The target is L-rhamnose mutarotase.

Target sequence: MQRMGMVIGVKPEMIAEYKRLHAAVWPEVLALISESNIRNYTIFLREPENLLFGYWEYHGSDFSADMAKIAASPKNQEWWSFTIPCQQPLESRKEGEWWAMMEETFHLD

Starting antibody Fv, with each chain numbered sequentially: VH: QITLKESGPTLVKPTQTLTLTCTVSGFSLTDYIVNWIRQPPGKALEWLGVIFPSGSTRYNAAFMSRLTITKDNSKNQVVLTMNNMDPVDTATYYCARDRFTWFGFTIDYWGQGTLVTVSS VL: DIQMTQSPSSLSASVGDRVTITCKASQDIAELLAWYQQKPGKAPKLLIYDASNRFTGVPDRFSGSGYGTDFTFTISSLQPEDIATYFCQQHYSYPYTFGQGTKLEIK

Predicted starting complex, target first:
Amino acid sequence: MQRMGMVIGVKPEMIAEYKRLHAAVWPEVLALISESNIRNYTIFLREPENLLFGYWEYHGSDFSADMAKIAASPKNQEWWSFTIPCQQPLESRKEGEWWAMMEETFHLD
Amino acid sequence: QITLKESGPTLVKPTQTLTLTCTVSGFSLTDYIVNWIRQPPGKALEWLGVIFPSGSTRYNAAFMSRLTITKDNSKNQVVLTMNNMDPVDTATYYCARDRFTWFGFTIDYWGQGTLVTVSS
Amino acid sequence: DIQMTQSPSSLSASVGDRVTITCKASQDIAELLAWYQQKPGKAPKLLIYDASNRFTGVPDRFSGSGYGTDFTFTISSLQPEDIATYFCQQHYSYPYTFGQGTKLEIK
């Protein structure tokens, strides 16, 4: 199991829409996330900095393959067409990232 | 080989309904998004809408009152229907496939286009 | 709707020249910008996606850069077959929107 933390900006004018979307995430998207070995997926919003902090626990054996399966899903592609316009990626993120991945610095069971 | 080809009438009278068919080959409509885009003579390209593999659609708000996109996966056909045509709708009409990337959608292959003239 | 403003509208250059075209978005689109080549009487062809990634089979003389609102497309050494109109397009959100194009001619 691998704990992953990530951060992305959110456009202030899109915060209400982002919250509306995530209050009722499409069942097909939820099923896909679970089938991709992701558990305890939580997203926090920090205003006024307008940052979204994501956390999940990955329980699979091939993260690249599981992420590729999510990206190839027609329903997830449609879902992203609504969520991506709300998000503002950090310029400091690494090449190939949308959400900027964060280093784990502490963990207590 | 990936191809898209638009077919339908090249001349339409004002107020009539335009129906264009995009026939695709080399990929499945159950896997790829298809756009309709037009280019008025001497002007910028205008996005009309898309149909997703699921059959769901999204339309440009400027056209959505008179625009319908449908498909038949077994016939490899995507159909554009546009009501109440006007001379300002004279354009070359394209269908185009979206290539999905991690960061969103981008159009990778276009049809040759078909010129539709709207005049009395 | 996100407006795309492209400059220049036309450009004349010699074979071997470095050519630069710019595109400006009316709002932040991250790197979600594509560049197309359209030859007379032909459909557009994808050259660059995600601001800087060359599409399959595109020669390496074509490049792109930018993030946010300001984007640049470059032909490092102009070839005779590069006569075309070049468009930018944002693929951040629907409706997709396009630059008005830059007509490139060889003198």
């Amino acid at each position: 199991m691998q704990r992953m933390g990530m951060v992305i900006g959110v456009k202030p004018e899109m915060i209400a829409e982002y919250k509306r979307l995530h209050a009722a995430v499409w069942p097909e998207v939820l099923a896909l996330i679970s089938e991709s070995n992701i558990r305890n997926y939580t997203i926090f919003l920090r205003e006024p900095e307008n940052l979204l902090f994501g956390y999940w626990e990955y329980h699979g054996s091939d993260f690249s393959a599981d992420m590729a399966k999510i990206a190839a899903s027609p329903k997830n592609q449609e879902w992203w067409s609504f969520t991506i316009p709300c998000q503002q990626p950090l310029e400091s993120r690494k090449e190939g990232e949308w959400w900027a991945m964060m280093e784990e610095t502490f963990h207590l069971d | 080989q990936i191809t898209l080809k638009e077919s339908g009438p090249t001349l339409v009278k004002p107020t009539q309904t335009l129906t264009l068919t995009c026939t695709v080959s080399g990929f499945s409509l159950t896997d790829y998004i298809v756009n309709w885009i037009r280019q008025p003579p001497g002007k910028a390209l205008e996005w009309l809408g898309v149909i997703f593999p699921s059959g769901s659609t999204r339309y440009n708000a400027a056209f959505m009152s008179r625009l319908t996109i449908t498909k038949d996966n077994s016939k490899n056909q995507v159909v554009l229907t546009m009501n109440n045509m006007d001379p300002v709708d004279t354009a070359t009409y394209y269908c185009a496939r979206d290539r999905f990337t991690w960061f969103g959608f981008t159009i990778d292959y276009w049809g040759q286009g078909t010129l539709v003239t709207v005049s009395s | 709707d996100i407006q795309m403003t492209q400059s220049p509208s036309s450009l004349s250059a010699s074979v071997g020249d470095r050519v630069t075209i710019t595109c400006k978005a009316s709002q932040d689109i991250a790197e979600l910008l594509a560049w197309y080549q359209q030859k007379p009487g032909k459909a557009p062809k994808l050259l660059i996606y995600d601001a800087s990634n060359r599409f399959t089979g595109v020669p390496d003389r074509f490049s792109g850069s930018g993030y946010g609102t300001d984007f640049t497309f470059t032909i490092s050494s102009l070839q005779p077959e590069d006569i075309a109109t070049y468009f930018c397009q944002q693929h951040y959100s629907y409706p997709y929107t396009f630059g008005q194009g830059t007509k490139l001619e060889i003198k």

All structures and effects on binding described here are computed predictions, and none has been measured at the bench.

The first mutant carries light Tyr94→Asp in CDR-L3, where the tyrosine rests against the target's Ser81. The result is a predicted loss relative to the starting design, which remains the incumbent, the best design so far. The mutant cannot be placed reliably on the target, so its contacts are unknown. Trading a broad ring for a small, charged group may remove useful packing and bring in a carboxylate that prefers water.

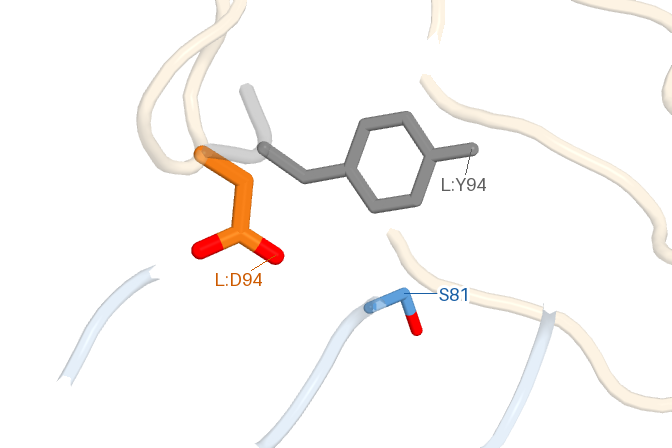
Light Tyr94→Asp beside target Ser81, with the old side chain in gray, the new one in orange and the target in blue. Throughout, dashed lines are the polar contacts of just the one model drawn; a bond that most other predictions lack is treated as absent in the text.

Light Glu31→Tyr changes a CDR-L1 residue that forms a salt bridge with the target's Arg93. The calculation disfavors it, and no dependable binding arrangement emerges. Tyrosine is neutral and bulkier than glutamate, so the likely cost is the charge pairing with the arginine.

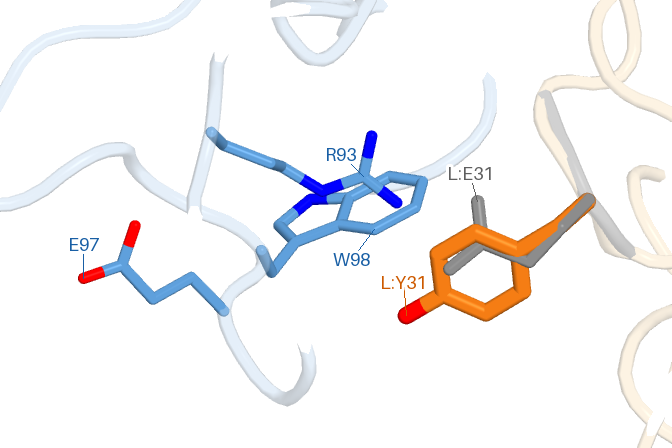
Light Glu31→Tyr, overlaid on the incumbent's pose, with target Arg93, Glu97 and Trp98.

In CDR-H2, heavy Ser54→His replaces a serine that hydrogen-bonds to Glu78, on a target helix. This mutant underperforms in silico. Its position on the target is uncertain, but an imidazole ring plausibly cannot offer the same bond from the space that a small hydroxyl occupies.

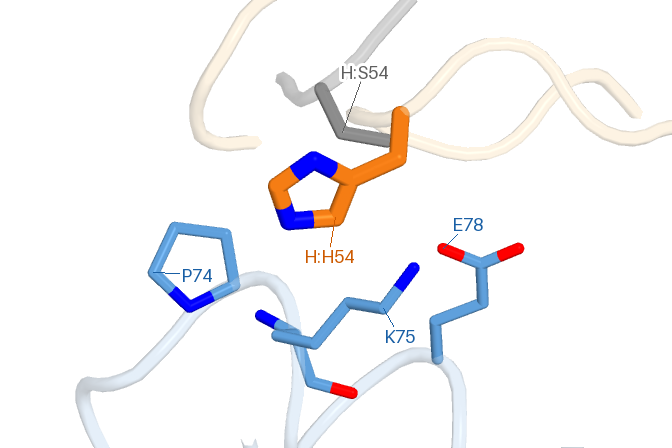
Heavy Ser54→His with target Pro74, Lys75 and Glu78.

Heavy Ile33→Gly removes a CDR-H1 side chain that only grazes the target's Gln77. The mutation is expected to reduce affinity, and it yields no trustworthy model of the complex. So faint a contact hardly explains the result. The isoleucine may instead support the neighboring loops, whereas glycine would leave a cavity and a looser backbone.

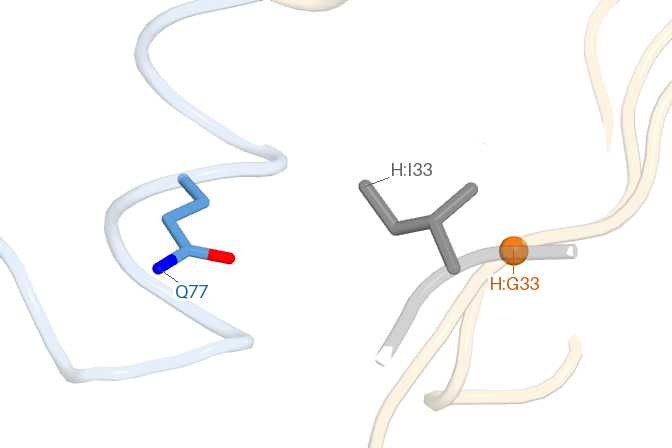
Heavy Ile33→Gly near target Gln77.

Light Tyr92→Phe deletes a hydroxyl in CDR-L3. The tyrosine lies against the target's Lys11, Ile84 and Pro85, and hydrogen-bonds to Lys11 and the backbone of Ile84, Pro85 and Gln87. A predicted loss follows, with the binding geometry left unresolved. Because phenylalanine keeps the ring, the comparison suggests that the hydroxyl's hydrogen bonds help anchor this loop.

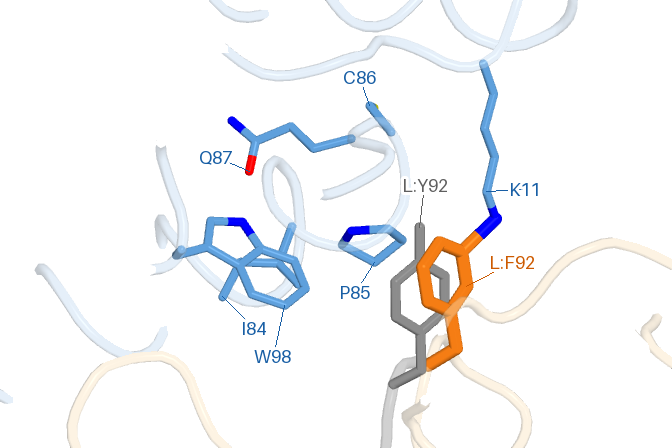
Light Tyr92→Phe among target Lys11, Ile84, Pro85 and Gln87.

Heavy Phe52→Lys alters a CDR-H2 ring that leans on the target's Glu78. The mutant is disfavored by the calculation, leaving the starting design as the incumbent. No reliable structure shows whether the lysine reaches the glutamate. A nearby opposite charge does not guarantee a useful salt bridge, and a flexible lysine probably replaces the flat packing surface poorly.

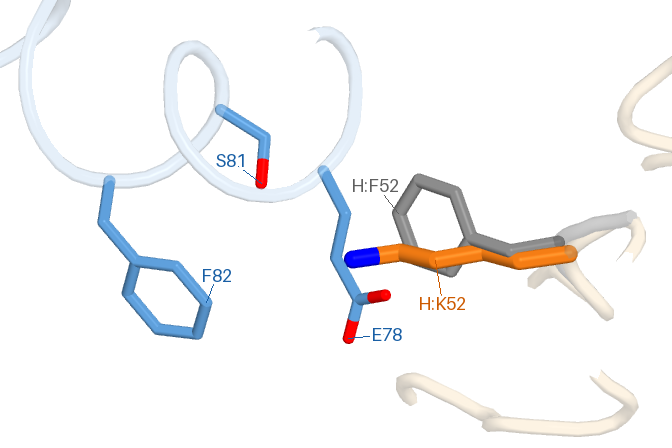
Heavy Phe52→Lys, overlaid on the incumbent's pose, with target Glu78, Ser81 and Phe82.

One position along, heavy Pro53→Ala replaces a proline that touches the target's Pro74. The predicted gain is large, and this mutant becomes the incumbent. Alanine keeps the Pro74 contact. Elsewhere, light Gln27 gains a hydrogen bond to target Lys11, while heavy Arg58 loses one to target Ser81. Since the local contact persists, the benefit may come from releasing proline's backbone constraint and letting CDR-H2 settle more comfortably.

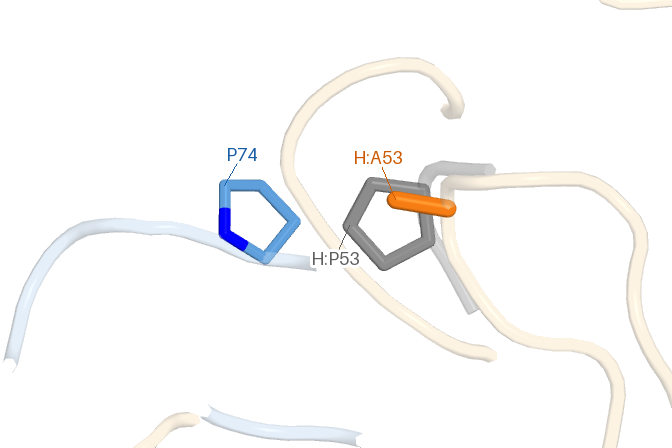
Heavy Pro53→Ala beside target Pro74.

On this background, light Tyr94→Phe removes the hydroxyl from a ring that now only brushes the target's Ser81. It outperforms the incumbent in silico and is carried forward. Phenylalanine makes equally little contact with Ser81, but heavy Phe105 now packs against that serine. Taken with the aspartate mutant, this suggests that the position suits a nonpolar ring, perhaps because it helps arrange neighboring antibody side chains.

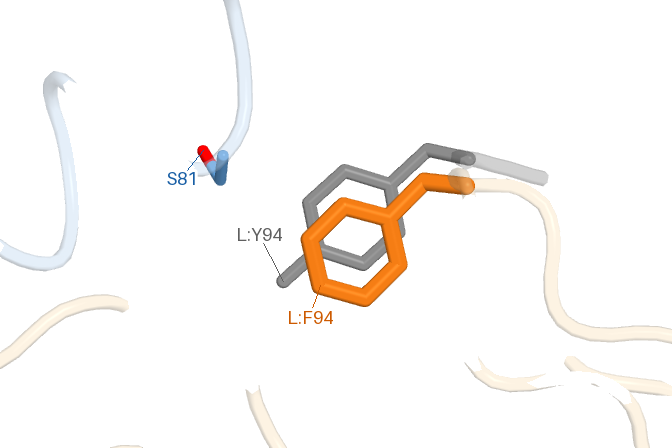
Light Tyr94→Phe near target Ser81.

Light Tyr92→Glu returns to the tyrosine that, in the incumbent, contacts target Lys11, Ile84 and Pro85 and hydrogen-bonds to Lys11 and the backbone of Pro85 and Gln87. Affinity is expected to fall, so the tyrosine stays. Glutamate forms a salt bridge with Lys11 and still touches Pro85, but the backbone bonds and Ile84 packing disappear, as does the bond from light Gln27 to Lys11. A charge pair apparently cannot replace the ring and hydroxyl working together.

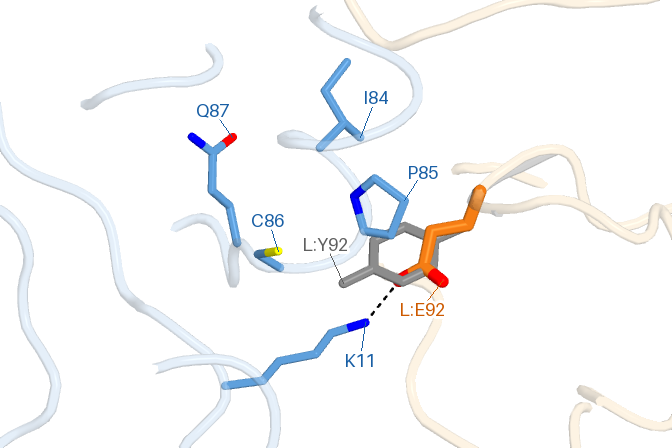
Light Tyr92→Glu among target Lys11, Ile84, Pro85 and Gln87.

In CDR-H3, heavy Phe103→Tyr adds a hydroxyl to a ring lying across the target's loop residues Gly96, Glu97 and Trp98. The calculation is essentially indifferent, and the incumbent stands. Tyrosine hydrogen-bonds to the Gly96 backbone and retains packing with Gly96 and Trp98, though not Glu97. The new bond may merely repay the lost contact and the cost of taking a hydroxyl out of water.

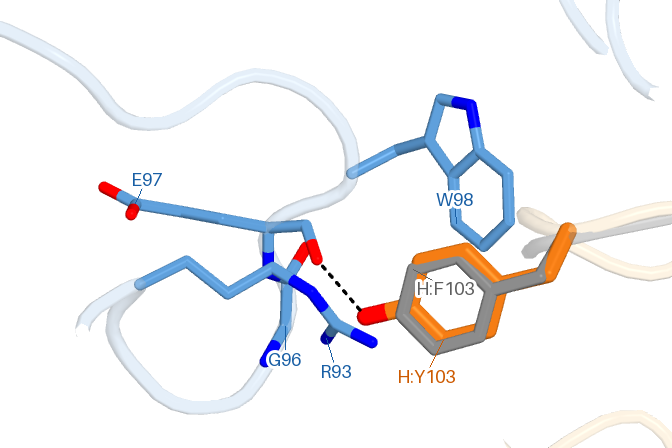
Heavy Phe103→Tyr with target Arg93, Gly96, Glu97 and Trp98.

Light Glu31→Asp shortens the side chain paired with the target's Arg93 while keeping its charge. This mutant underperforms in silico and is set aside. The salt bridge survives, but light Ala30 loses contact with target Trp98. Heavy Phe52 and Arg58 gain contacts with target Ser81, and heavy Phe100 with target Ala71. Reaching the arginine with a shorter acid may shift the antibody unfavorably, implying that length matters here as well as charge.

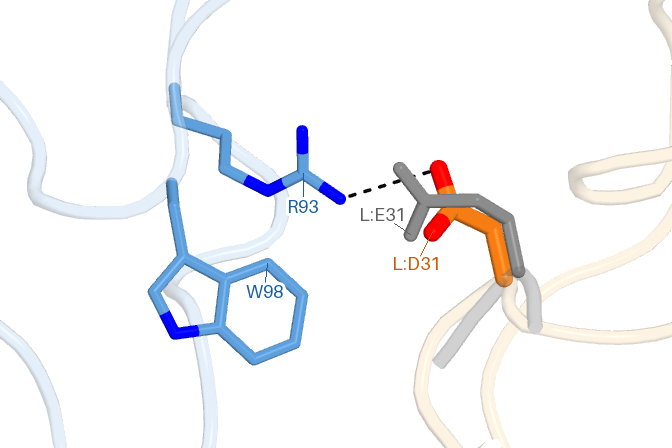
Light Glu31→Asp with target Arg93 and Trp98.

Heavy Arg99→Glu reverses the charge of a CDR-H3 residue that has no persistent contact with the target. The calculation favors the mutant, making it the new incumbent. Glutamate does not engage the target either, so contacts do not explain the gain. Longer-range electrostatics or a change in the loop's preferred shape could be responsible.

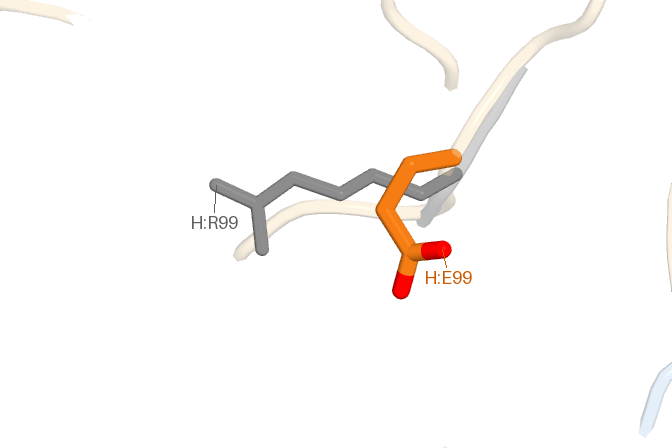
Heavy Arg99→Glu, with no target residue close enough to be drawn.

Heavy Asp31→Ser removes a charge in CDR-H1, where the aspartate skims the target's Pro74. Predicted binding is about the same, and the mutation is not retained. Serine makes a similarly marginal contact, suggesting that this peripheral position contributes little with either side chain.

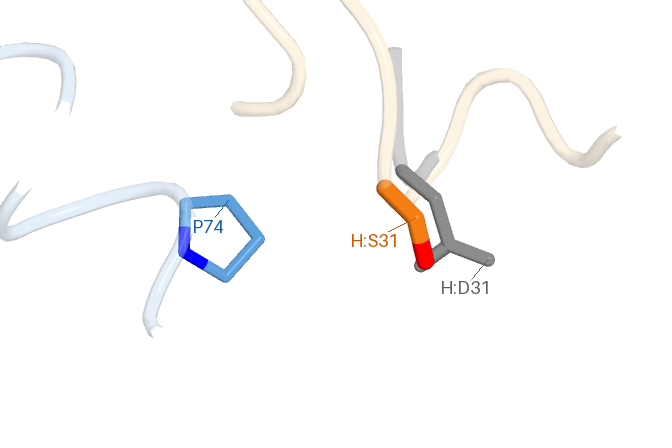
Heavy Asp31→Ser near target Pro74.

Heavy Ser56→Gly takes away a CDR-H2 side chain that hydrogen-bonds to the target's Glu78. The mutant comes out roughly level in silico, so the incumbent is unchanged. Glycine loses the bond and scarcely reaches Glu78. That bond may be worth little, perhaps because heavy Ser54 also partners the same glutamate.

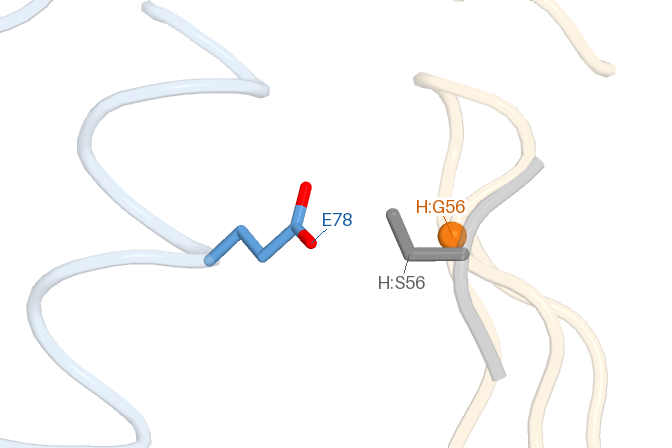
Heavy Ser56→Gly beside target Glu78.

Heavy Phe105→Ile exchanges a CDR-H3 ring, seated against the target's helical residues Gln77 and Ser81, for a branched side chain. A large predicted loss rules it out. Isoleucine makes no lasting target contact, and heavy Phe100 loses its packing with target Trp80, although heavy Arg58 regains its bond to Ser81. Hydrophobicity alone seems insufficient: the ring probably supplies both the reach to the helix and support for the rest of the loop.

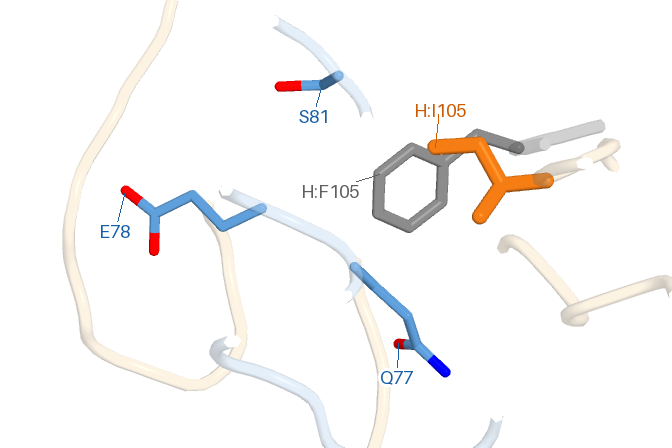
Heavy Phe105→Ile with target Gln77, Glu78 and Ser81.

Heavy Phe100→Ile makes the same exchange at a ring that contacts the target's Gln77 and Trp80. It is disfavored by the calculation, and phenylalanine is kept. Isoleucine touches target Ala72 and Gln77 but not Trp80, while heavy Phe52 picks up target Ser81. These new contacts apparently fail to make up for aromatic packing against the tryptophan.

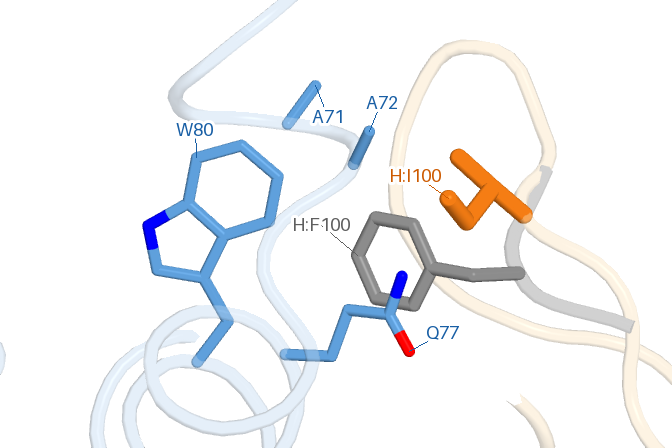
Heavy Phe100→Ile with target Ala71, Ala72, Gln77 and Trp80.

Light Leu32→Met lengthens a CDR-L1 side chain that sits against the target's Trp98. The mutation is expected to reduce affinity sharply and is dropped. Methionine reaches target Ile84 as well as Trp98, and heavy Arg58, heavy Trp102 and light Tyr67 gain contacts with target Ser81, Ala71 and Arg93, respectively. However, target Lys11 loses its hydrogen bonds to light Gln27 and the backbone of light Asp28. The longer side chain may displace CDR-L1, at a cost the added contacts cannot cover.

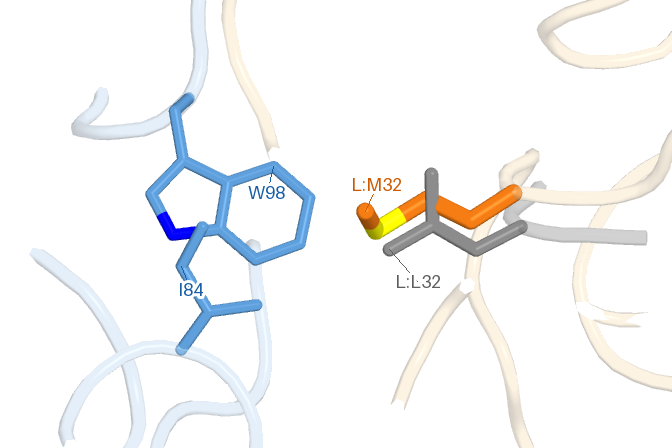
Light Leu32→Met with target Ile84 and Trp98.

Heavy Ser56→Tyr puts an aromatic ring in place of the serine bonded to the target's Glu78. This mutant underperforms in silico by a wide margin, and the incumbent holds. Tyrosine trades the hydrogen bond for packing against target Glu78 and Phe82, while heavy Phe52 meets target Ser81 and heavy Trp102 meets target Met67. Since glycine gives up the same bond without an evident penalty, bulk is the likelier problem, perhaps altering how the heavy chain sits on the helix.

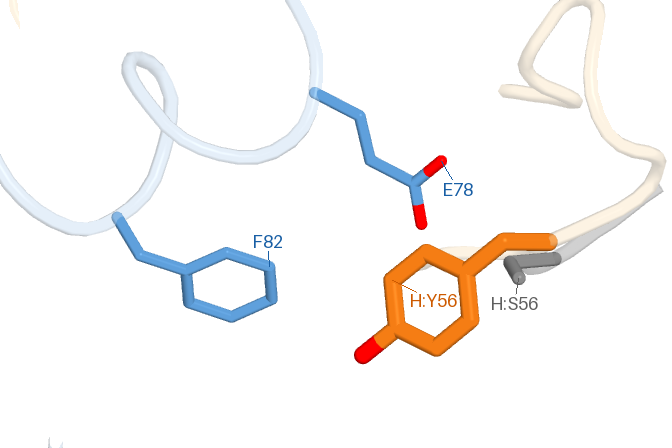
Heavy Ser56→Tyr with target Glu78 and Phe82.

The best design overall combines heavy Pro53→Ala, light Tyr94→Phe and heavy Arg99→Glu. It shows a large predicted gain over the start, and its interface is modelled with confidence.

Final sequences: VH: QITLKESGPTLVKPTQTLTLTCTVSGFSLTDYIVNWIRQPPGKALEWLGVIFASGSTRYNAAFMSRLTITKDNSKNQVVLTMNNMDPVDTATYYCARDEFTWFGFTIDYWGQGTLVTVSS VL: DIQMTQSPSSLSASVGDRVTITCKASQDIAELLAWYQQKPGKAPKLLIYDASNRFTGVPDRFSGSGYGTDFTFTISSLQPEDIATYFCQQHYSFPYTFGQGTKLEIK

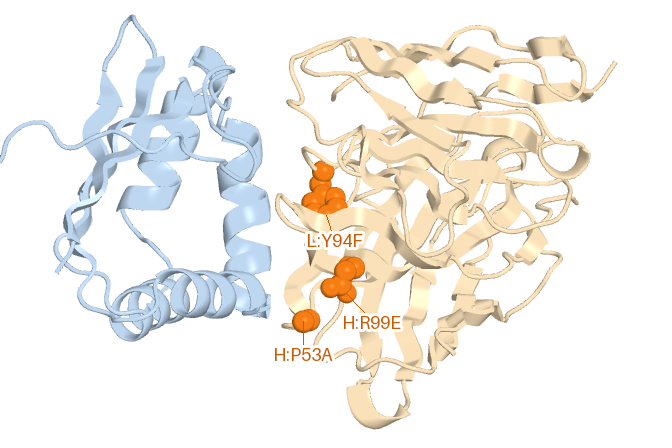
The final complex, with the target in pale blue, the antibody in pale orange and the side chains that differ from the start as orange spheres.

Against this target, the predictions favor aromatic packing from the heavy chain: Phe52 on target Glu78, Phe100 on target Gln77 and Trp80, and especially Phe105 on target Gln77 and Ser81. Heavy position 103 accepts phenylalanine or tyrosine against the target loop around Trp98. Near target Glu78, small residues are preferred, with serine at heavy 54 and serine or glycine at heavy 56.

From the light chain, they favor precise reach and shape: Tyr92 with its hydroxyl for target Lys11 and the nearby backbone, the full length of Glu31 for target Arg93, and Leu32 against target Trp98. The predicted gains come from positions with modest or no direct contact, namely alanine at heavy 53, phenylalanine at light 94 and glutamate at heavy 99.

The calculations argue against adding bulk at the CDR-H2 serines, stripping away heavy Ile33, and replacing interface rings with charged or branched side chains. Even conservative substitutions call for care at the light-chain anchors, and an added contact is no assurance of better predicted binding when existing interactions are given up for it.